# Side-chain replacements in a minibinder against a MaoC-like protein

The starting design was a 63-residue minibinder, modelled with three strands lying against a largely hydrophobic surface of its target, a MaoC-like domain-containing protein from Hyphomicrobiales.

Target sequence: MTQTFFSRLQPGMRLELGSYTFEAEAIKTFARQFDPQPFHLDETAAEQSHFGRLCASGWHCCAVFMKLYVRNGETALREAMGWTGAMPDRGPSPGFRDLKWLRPTYAGDTLAYRSTLLAARASQSRPGWGLMQSEIEATNQNDESVMRFVSTVFISTR

Starting binder: DLSFEERMKAIEKAKNLARKKGLETIEDMVVFDEKTGKIFVLLLVKRPGSDELFPALYIFQKQ

Predicted complex (target, then binder):
Amino acid sequence: MTQTFFSRLQPGMRLELGSYTFEAEAIKTFARQFDPQPFHLDETAAEQSHFGRLCASGWHCCAVFMKLYVRNGETALREAMGWTGAMPDRGPSPGFRDLKWLRPTYAGDTLAYRSTLLAARASQSRPGWGLMQSEIEATNQNDESVMRFVSTVFISTR
Amino acid sequence: DLSFEERMKAIEKAKNLARKKGLETIEDMVVFDEKTGKIFVLLLVKRPGSDELFPALYIFQKQ
């Protein structure tokens, strides 16, 4: 019996991608460059804002997901699937959907990131390719959901 | 919402801007905000010869 990486994908598979603690200086450094709102830059301004405390840009939370996925994603997939073969070719990504920042990430918070496979299906428009659809979720140290989105990736079905 | 073609165009535009700064793109993420019409392209990039990965965010307006 010949099995491909794609054929071994099972909806419900979970990948633990790791954790990251959002220190105040890292929060400010990211915000200075990419999202310079007062409540991401200055503790006093944040205290007077709706958020009440220094908090990270939502885009900073997304960037941490990407770093953790690059560092840990292949190993997590191999372990979850028992896969020892070559990793499949990746095609273009149709993008990310339903991005929600459900709670602020305050300075000092630790987020744990995970990916749950929602679906894997052959592409009708791209023979030899499939779509791997996953929900990404980050939870804080109190097990509260902070961020969630759906990622879709083309991968080879060979 | 954005079409697949529009998403790919935005990603390539962001990657080209990063490349002009000498940055290699390792991963990308694109999000469209329907309320504002803004397209957010978040890249994970590195400089040649470095293992350090860092973010770059590009914001475009849907035409």
């Amino acid at each position: 019996m010949t099995q491909t990486f794609f054929s071994r994908l099972q909806p419900g598979m979970r990948l633990e991608l790791g954790s990251y603690t959002f220190e105040a200086e890292a929060i400010k450094t990211f915000a200075r460059q990419f999202d310079p709102q007062p409540f991401h830059l200055d503790e006093t301004a944040a205290e007077q804002s709706h958020f009440g405390r220094l908090c990270a840009s939502g885009w900073h939370c997304c960037a941490v997901f990407m770093k953790l996925y690059v560092r840990n994603g292949e190993t997590a997939l191999r372990e979850a699937m028992g896969w020892t073969g070559a990793m499949p070719d990746r095609g273009p990504s149709p993008g990310f959907r339903d991005l929600k920042w459900l709670r602020p990430t305050y300075a000092g918070d630790t987020l744990a990131y995970r990916s749950t496979l929602l679906a894997a299906r052959a592409s009708q428009s791209r023979p030899g390719w499939g779509l791997m659809q996953s929900e990404i979720e980050a939870t804080n140290q109190n097990d509260e959901s902070v961020m969630r989105f759906v990622s879709t990736v083309f991968i080879s079905t060979r | 919402d954005l079409s697949f073609e529009e998403r790919m165009k935005a990603i390539e535009k962001a990657k080209n801007l990063a490349r002009k700064k000498g940055l290699e793109t390792i991963e990308d993420m694109v999000v469209f905000d329907e309320k504002t019409g803004k397209i957010f392209v978040l890249l994970l990039v590195k400089r040649p010869g470095s293992d350090e990965l860092f973010p770059a965010l590009y914001i475009f307006q849907k035409q």

At the centre, binder M29, L42 and L44 surrounded M66 on a target helix. To one side, binder V31, F40, P55 and L57 covered the aromatic patch formed by target F30, F34 and W59. To the other, binder I26, E27 and L53 gathered around target V70, while F4 reached from the binder's first helix to a target loop.

All structures and effects on binding described here were computed, and none was measured. Each variant was built from the current lead, initially the starting design, and its replacements were kept only if they improved the prediction.

## L42→V and L57→F

Binder L42 rested on target C62, A63 and M66, and binder L57 on target F34 and W59. With both replacements, the binder was predicted to grip the target far worse. No reliable bound arrangement emerged. Valine may have left a gap, or phenylalanine may have crowded the aromatic patch.

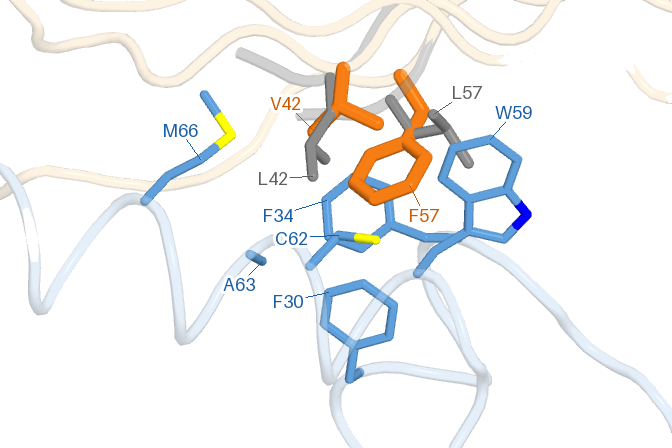
L42→V and L57→F near target F34, W59 and M66, with old side chains gray, new ones orange and target residues blue. These views use one predicted model apiece and draw its polar contacts as dashes; the discussion ignores those that don't recur across predictions.

## E27→D

Binder E27 touched target V70 and formed a salt bridge with target R90. Compared with the current lead, E27→D was predicted to preserve affinity. The shorter acid lay against target M66 and kept the bridge, apparently an even trade. The lead retained glutamate.

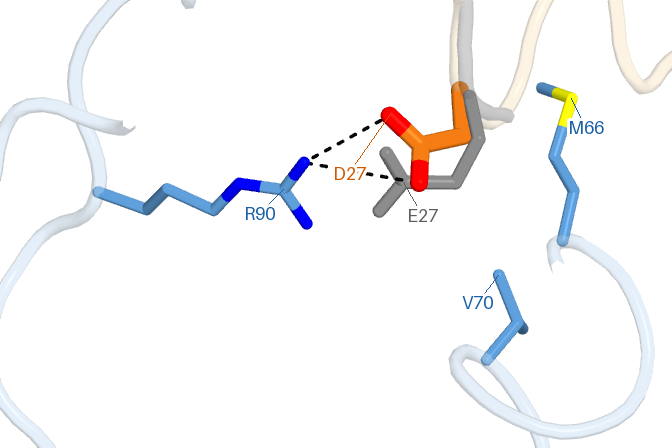
E27→D beside target M66, V70 and R90.

## M29→L, L43→Y and A56→Y

Binder M29 reached target C62, M66, F96 and F149, whereas binder L43 and A56 only grazed target M66 and F34, respectively. The combined change hurt predicted binding. Binder Y56 settled against target F34, but L29 no longer reached target C62 or F149. Losing methionine's reach was a plausible cause, though it was not tested alone.

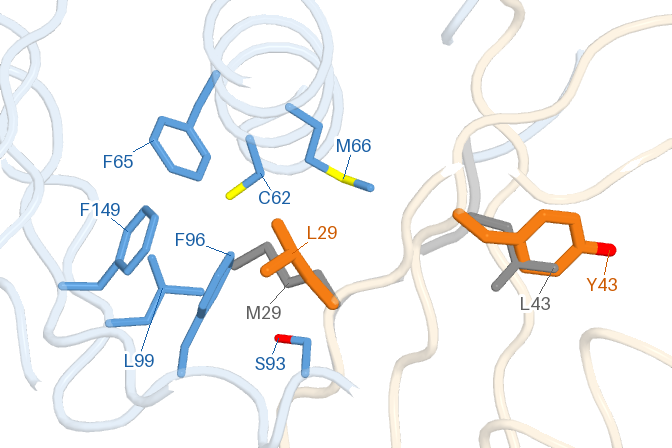
M29→L and L43→Y with target C62, M66, F96 and F149.

## F4→R and L44→K

Binder F4 lay on target P92 and P94, and binder L44 on target M66, K67 and V70. With both made positive, recognition was expected to deteriorate sharply. The binder could not be placed with confidence. Lysine may have been poorly suited to a nonpolar site beside target K67, though the arginine could also have contributed.

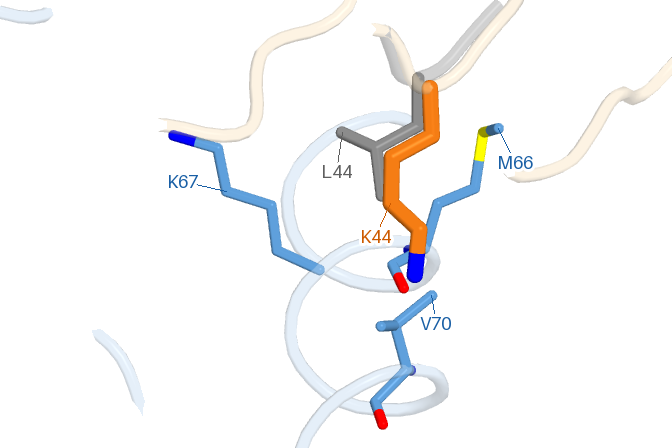
L44→K, overlaid on the earlier design's pose, near target M66, K67 and V70.

## F4→S and L42→M

These replacements removed the binder's ring from target P92 and P94 and lengthened the side chain facing target C62, A63 and M66. Predicted binding suffered. Serine made no lasting contact, and methionine exchanged target C62 for W59. Either the uncovered loop or the altered central fit could have been responsible.

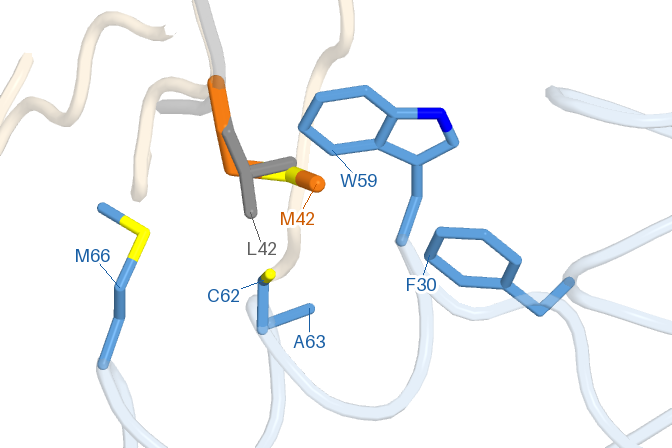
L42→M among target W59, C62, A63 and M66.

## L43→Y

Binder L43, on the second strand, only brushed target M66. With tyrosine there, the modelled grip was about the same, and the lead stood. The ring remained marginal to the interface, while binder R7 took over from F4 against target P94. This suggested that the earlier triple variant had suffered from M29→L or A56→Y.

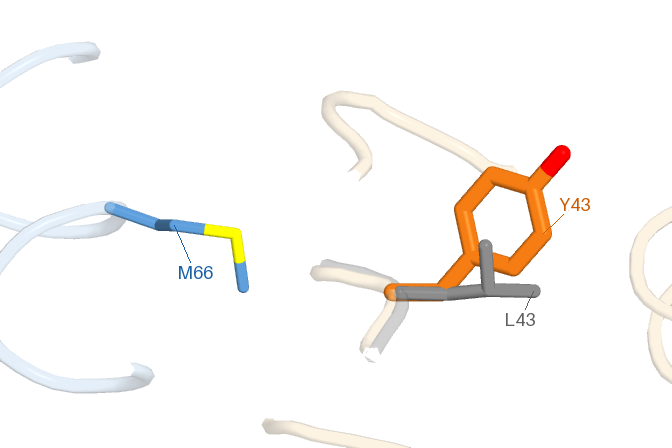
L43→Y next to target M66.

## F4→Y, R7→K and L53→Q

Binder F4 covered target P92 and P94, and binder R7 skimmed target P94 to F96. In a binder loop, L53 touched target V70 and made a backbone hydrogen bond to target K67. Together the replacements were predicted to reduce affinity greatly. No dependable complex remained, perhaps because two edges of the interface had been disturbed at once.

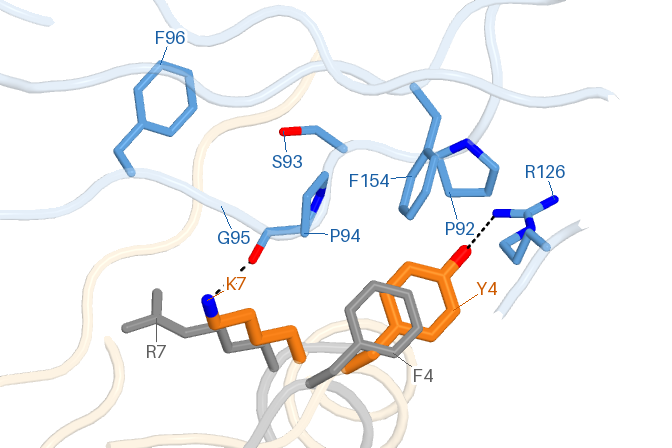
F4→Y and R7→K beside target residues P92 to F96.

## I26→A and L42→F

Binder I26 leaned on target V70, and binder L42 on target C62, A63 and M66. This change badly hurt computed binding and left the binder's position uncertain. A rigid ring may have been too bulky against the target helix, while alanine offered less surface to target V70.

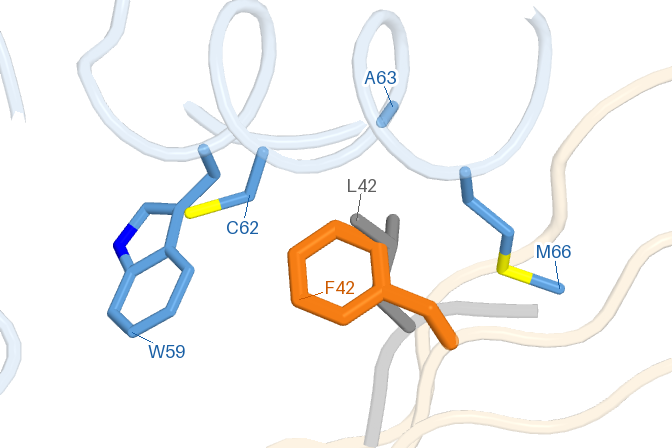
L42→F with target W59, C62, A63 and M66.

## F4→V, E27→D and L53→Y

The original binder residues met, respectively, target P92 and P94, target V70 and R90, and target K67 and V70. With all three replaced, recognition was expected to continue essentially unaltered, so none was kept.

Valine left the target loop, aspartate touched target M66 without a salt bridge, and tyrosine held target V70 without the backbone hydrogen bond. The lost interactions seemed dispensable here, possibly because binder R7 gained contact with target P94.

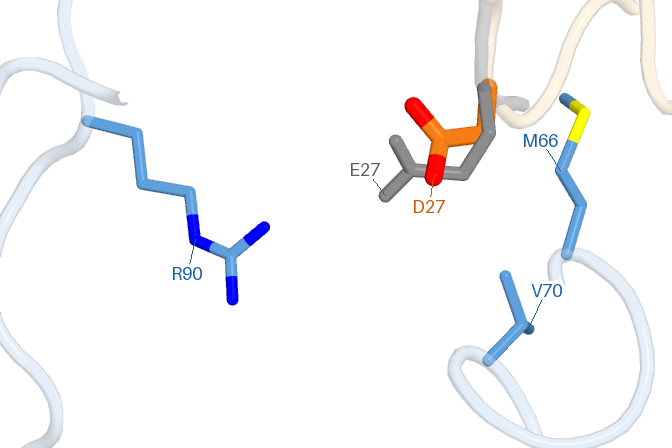
E27→D with target M66, V70 and R90.

## D33→N and A56→V

Binder D33, on the first strand, had no consistent target contact, and A56, on the third, lightly touched target F34. Predicted binding improved greatly, and this variant became the current lead.

Neither new residue gained contacts, although binder R7 now rested on target G95. The contacts did not explain so large a gain. Valine's preference for strands may have steadied the sheet, or removing a negative charge may have helped.

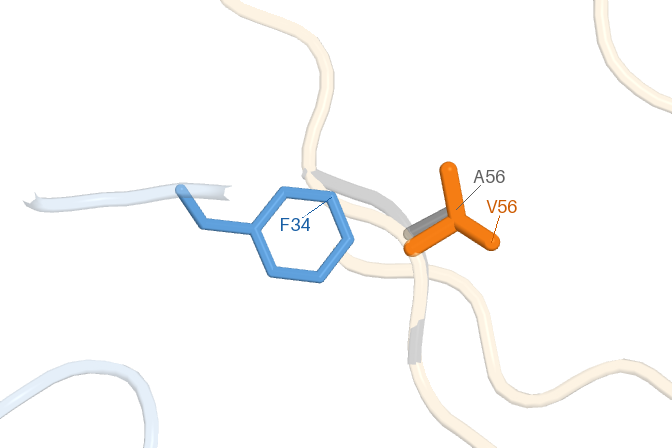
A56→V beside target F34.

## R7→P and L44→R

In the new lead, binder R7 hydrogen-bonded to the backbone of target P94 and touched target G95, while binder L44 lay on target M66, K67 and V70. With these replacements, the binder was predicted to grip far worse and had no well-defined placement. Proline could have disrupted the binder's helix and that hydrogen bond, while arginine, like lysine before it, brought charge to a nonpolar contact.

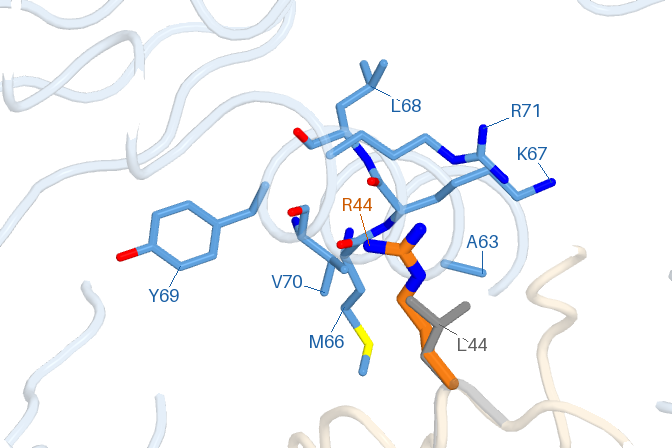
L44→R, overlaid on the earlier design's pose, near target M66, K67, V70 and R71.

## L53→K

Binder L53 contacted target V70 and hydrogen-bonded through its backbone to target K67. Compared with the current lead, L53→K was predicted to reduce affinity greatly. Lysine still touched target V70, but the bond disappeared. Because the tolerated variant containing L53→Y had also lost that bond, repulsion near target K67 was the likelier explanation.

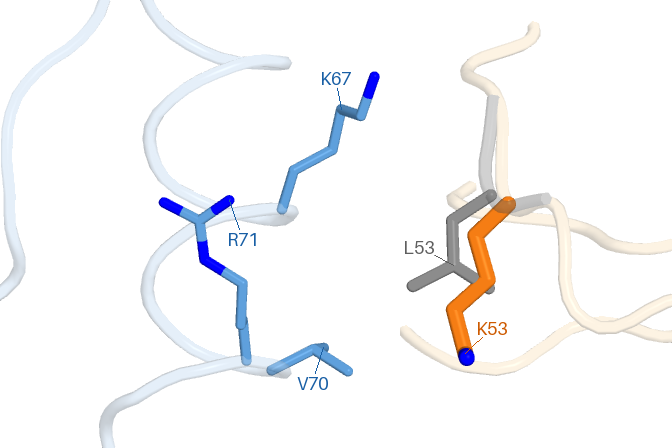
L53→K with target K67, V70 and R71.

## F4→G and D28→T

Binder F4 sat on target P92 and P94, while binder D28 scarcely reached target M66 and F96. The change hurt modelled binding. Threonine stayed peripheral, glycine made no stable contact, and binder M8 lost its hold on target P92. Since valine had been tolerated at binder position 4, glycine may have loosened the helix beyond simply removing the ring, though threonine's share was unresolved.

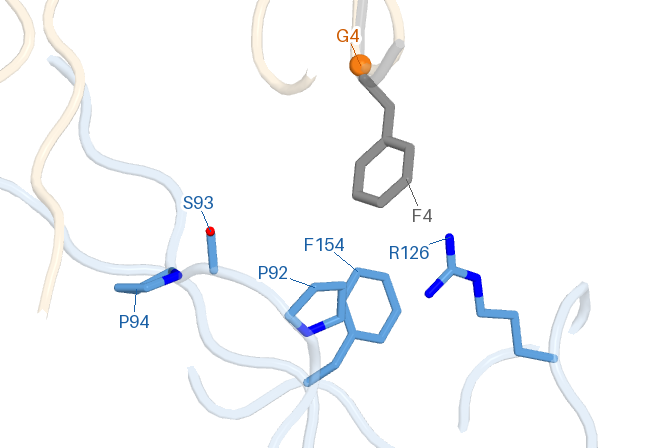
F4→G beside target P92, S93 and P94.

## E27→F

In the current lead, binder E27 touched target M66 and V70 and paired with target R90. With phenylalanine there, recognition was expected to improve, and the replacement was carried forward.

The ring kept target M66 and V70 and added Y69, although binder M29 lost contact with target M66. Broader nonpolar packing along the target helix apparently outweighed the salt bridge, an interaction often worth little when exposed to water.

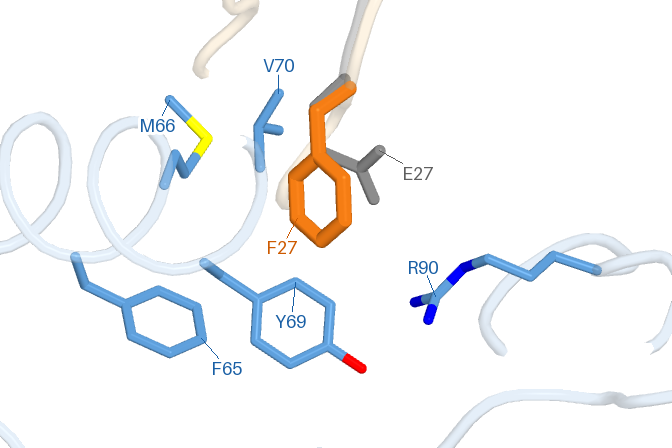
E27→F with target F65, M66, Y69, V70 and R90.

## R7→K and P55→K

Binder R7 hydrogen-bonded to the backbone of target P94, and binder P55 nestled against target F30 and A63. With lysine at both positions, predicted binding suffered severely, and no convincing docking was found. Burying a charge in place of the compact proline was a likely cost, but the loss of arginine could also have mattered.

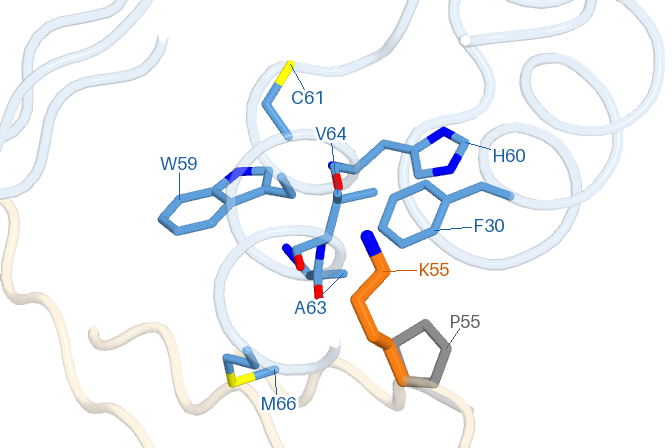
P55→K, overlaid on the earlier design's pose, near target F30, W59 and A63.

## V30→I, L53→Y and L57→F

Binder V30 shared a backbone-to-backbone hydrogen bond with target F96. Binder L53 met target K67 and V70, and binder L57 met target F34 and W59. With the three replacements, the modelled grip was far worse, and the new contacts could not be trusted. L53→Y had been tolerated before, whereas both variants containing L57→F fared badly, suggesting crowding at the aromatic patch without proving it.

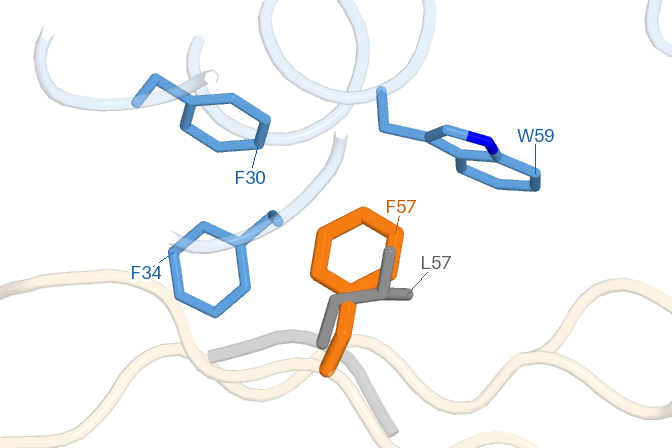
L57→F among target F30, F34 and W59.

## D28→Y, M29→F and L44→V

Binder D28 grazed target M66 and F96, binder M29 reached target C62, F96 and F149, and binder L44 covered target M66, K67 and V70. The replacements were predicted to reduce affinity greatly, leaving the bound geometry unresolved. A stiff ring may not have fitted where methionine had, and valine may have fallen short of the helix, but no individual effect was isolated.

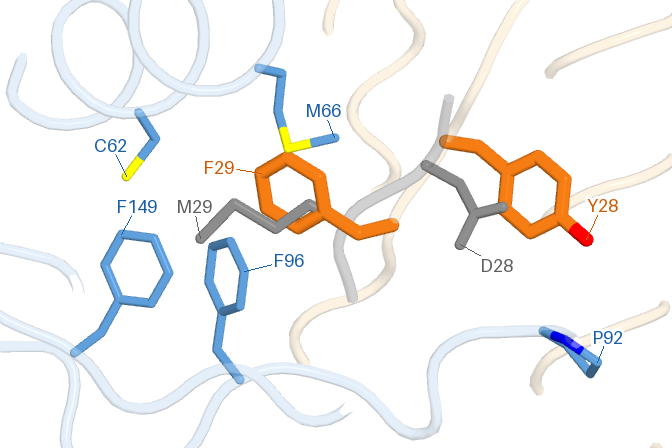
M29→F and D28→Y with target C62, M66, F96 and F149.

## F27→R and L42→I

Binder F27 lay across target M66, Y69 and V70, and binder L42 against target C62, A63 and M66. This change strongly hurt predicted binding. Arginine kept the ring's neighbours but placed a positive charge close to target R90. Isoleucine, like methionine earlier, traded target C62 for W59. Repulsion and altered packing could both have contributed.

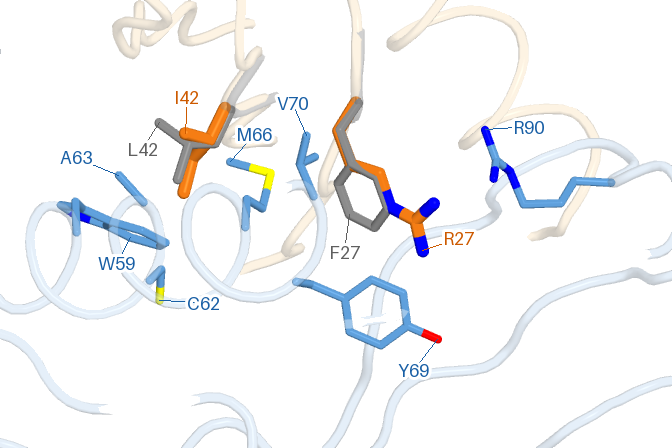
F27→R and L42→I with target W59, C62, M66, Y69 and R90.

## D1→H, L17→K and D28→V

Binder D1, at the chain's start, and L17, in the first helix, had no persistent target contacts, while binder D28 skimmed target M66 and F96. Recognition was expected to improve with these replacements, and the variant became the current lead.

Histidine and lysine stayed off the interface, and valine only brushed target M66, S93 and F96. Binder M29 regained target M66, while binder V56 ceased to press on target F34. These shifts gave no clear explanation, though a strand-favouring valine or the removal of negative charges may have helped.

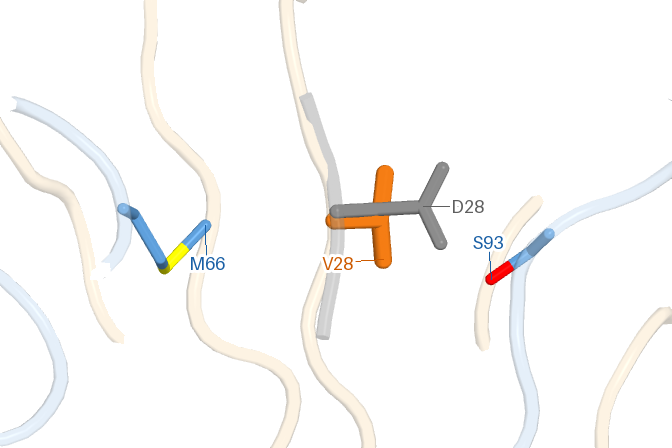
D28→V beside target M66 and S93.

## The resulting design

The best design carried D1→H, L17→K, E27→F, D28→V, D33→N and A56→V. It was predicted to bind far better than the starting design, with a confidently modelled interface.

Final binder: HLSFEERMKAIEKAKNKARKKGLETIFVMVVFNEKTGKIFVLLLVKRPGSDELFPVLYIFQKQ

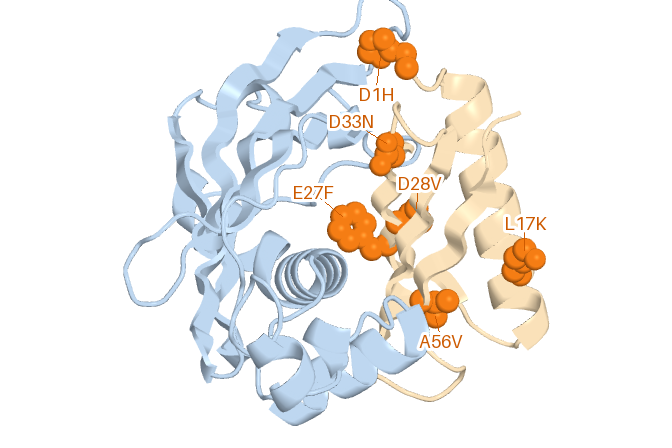
The final complex, with the target pale blue, the binder pale orange and side chains that differ from the start as orange spheres.

## What the predictions favoured

The predictions favoured a closely fitted hydrophobic face on the binder's sheet. Flexible M29 reached target C62, M66, F96 and F149, and leucines at binder positions 42 and 44 covered the target helix. Binder V31, F40, P55 and L57 supplied nonpolar surface to the aromatic patch. Every variant altering binder position 29, 42, 44, 55 or 57 fared worse, even with conservative replacements, although each carried other changes too.

Around target V70, the preferred design had nonpolar I26 and L53 and an aromatic ring at position 27, which finally touched target F65, M66, Y69 and V70. At the target loop from P92 to G95, it kept binder F4, M8 and the hydrogen-bonding R7, with some latitude at position 4. The other gains came from grouped replacements that removed acids and put valines in strands, at positions with little or no target contact.

The predictions argued against resizing the central side chains and against glycine or proline in the binder's first helix. They also disfavoured positive charge at binder position 53, near target K67, and, less certainly, at binder positions 27, 44 and 55.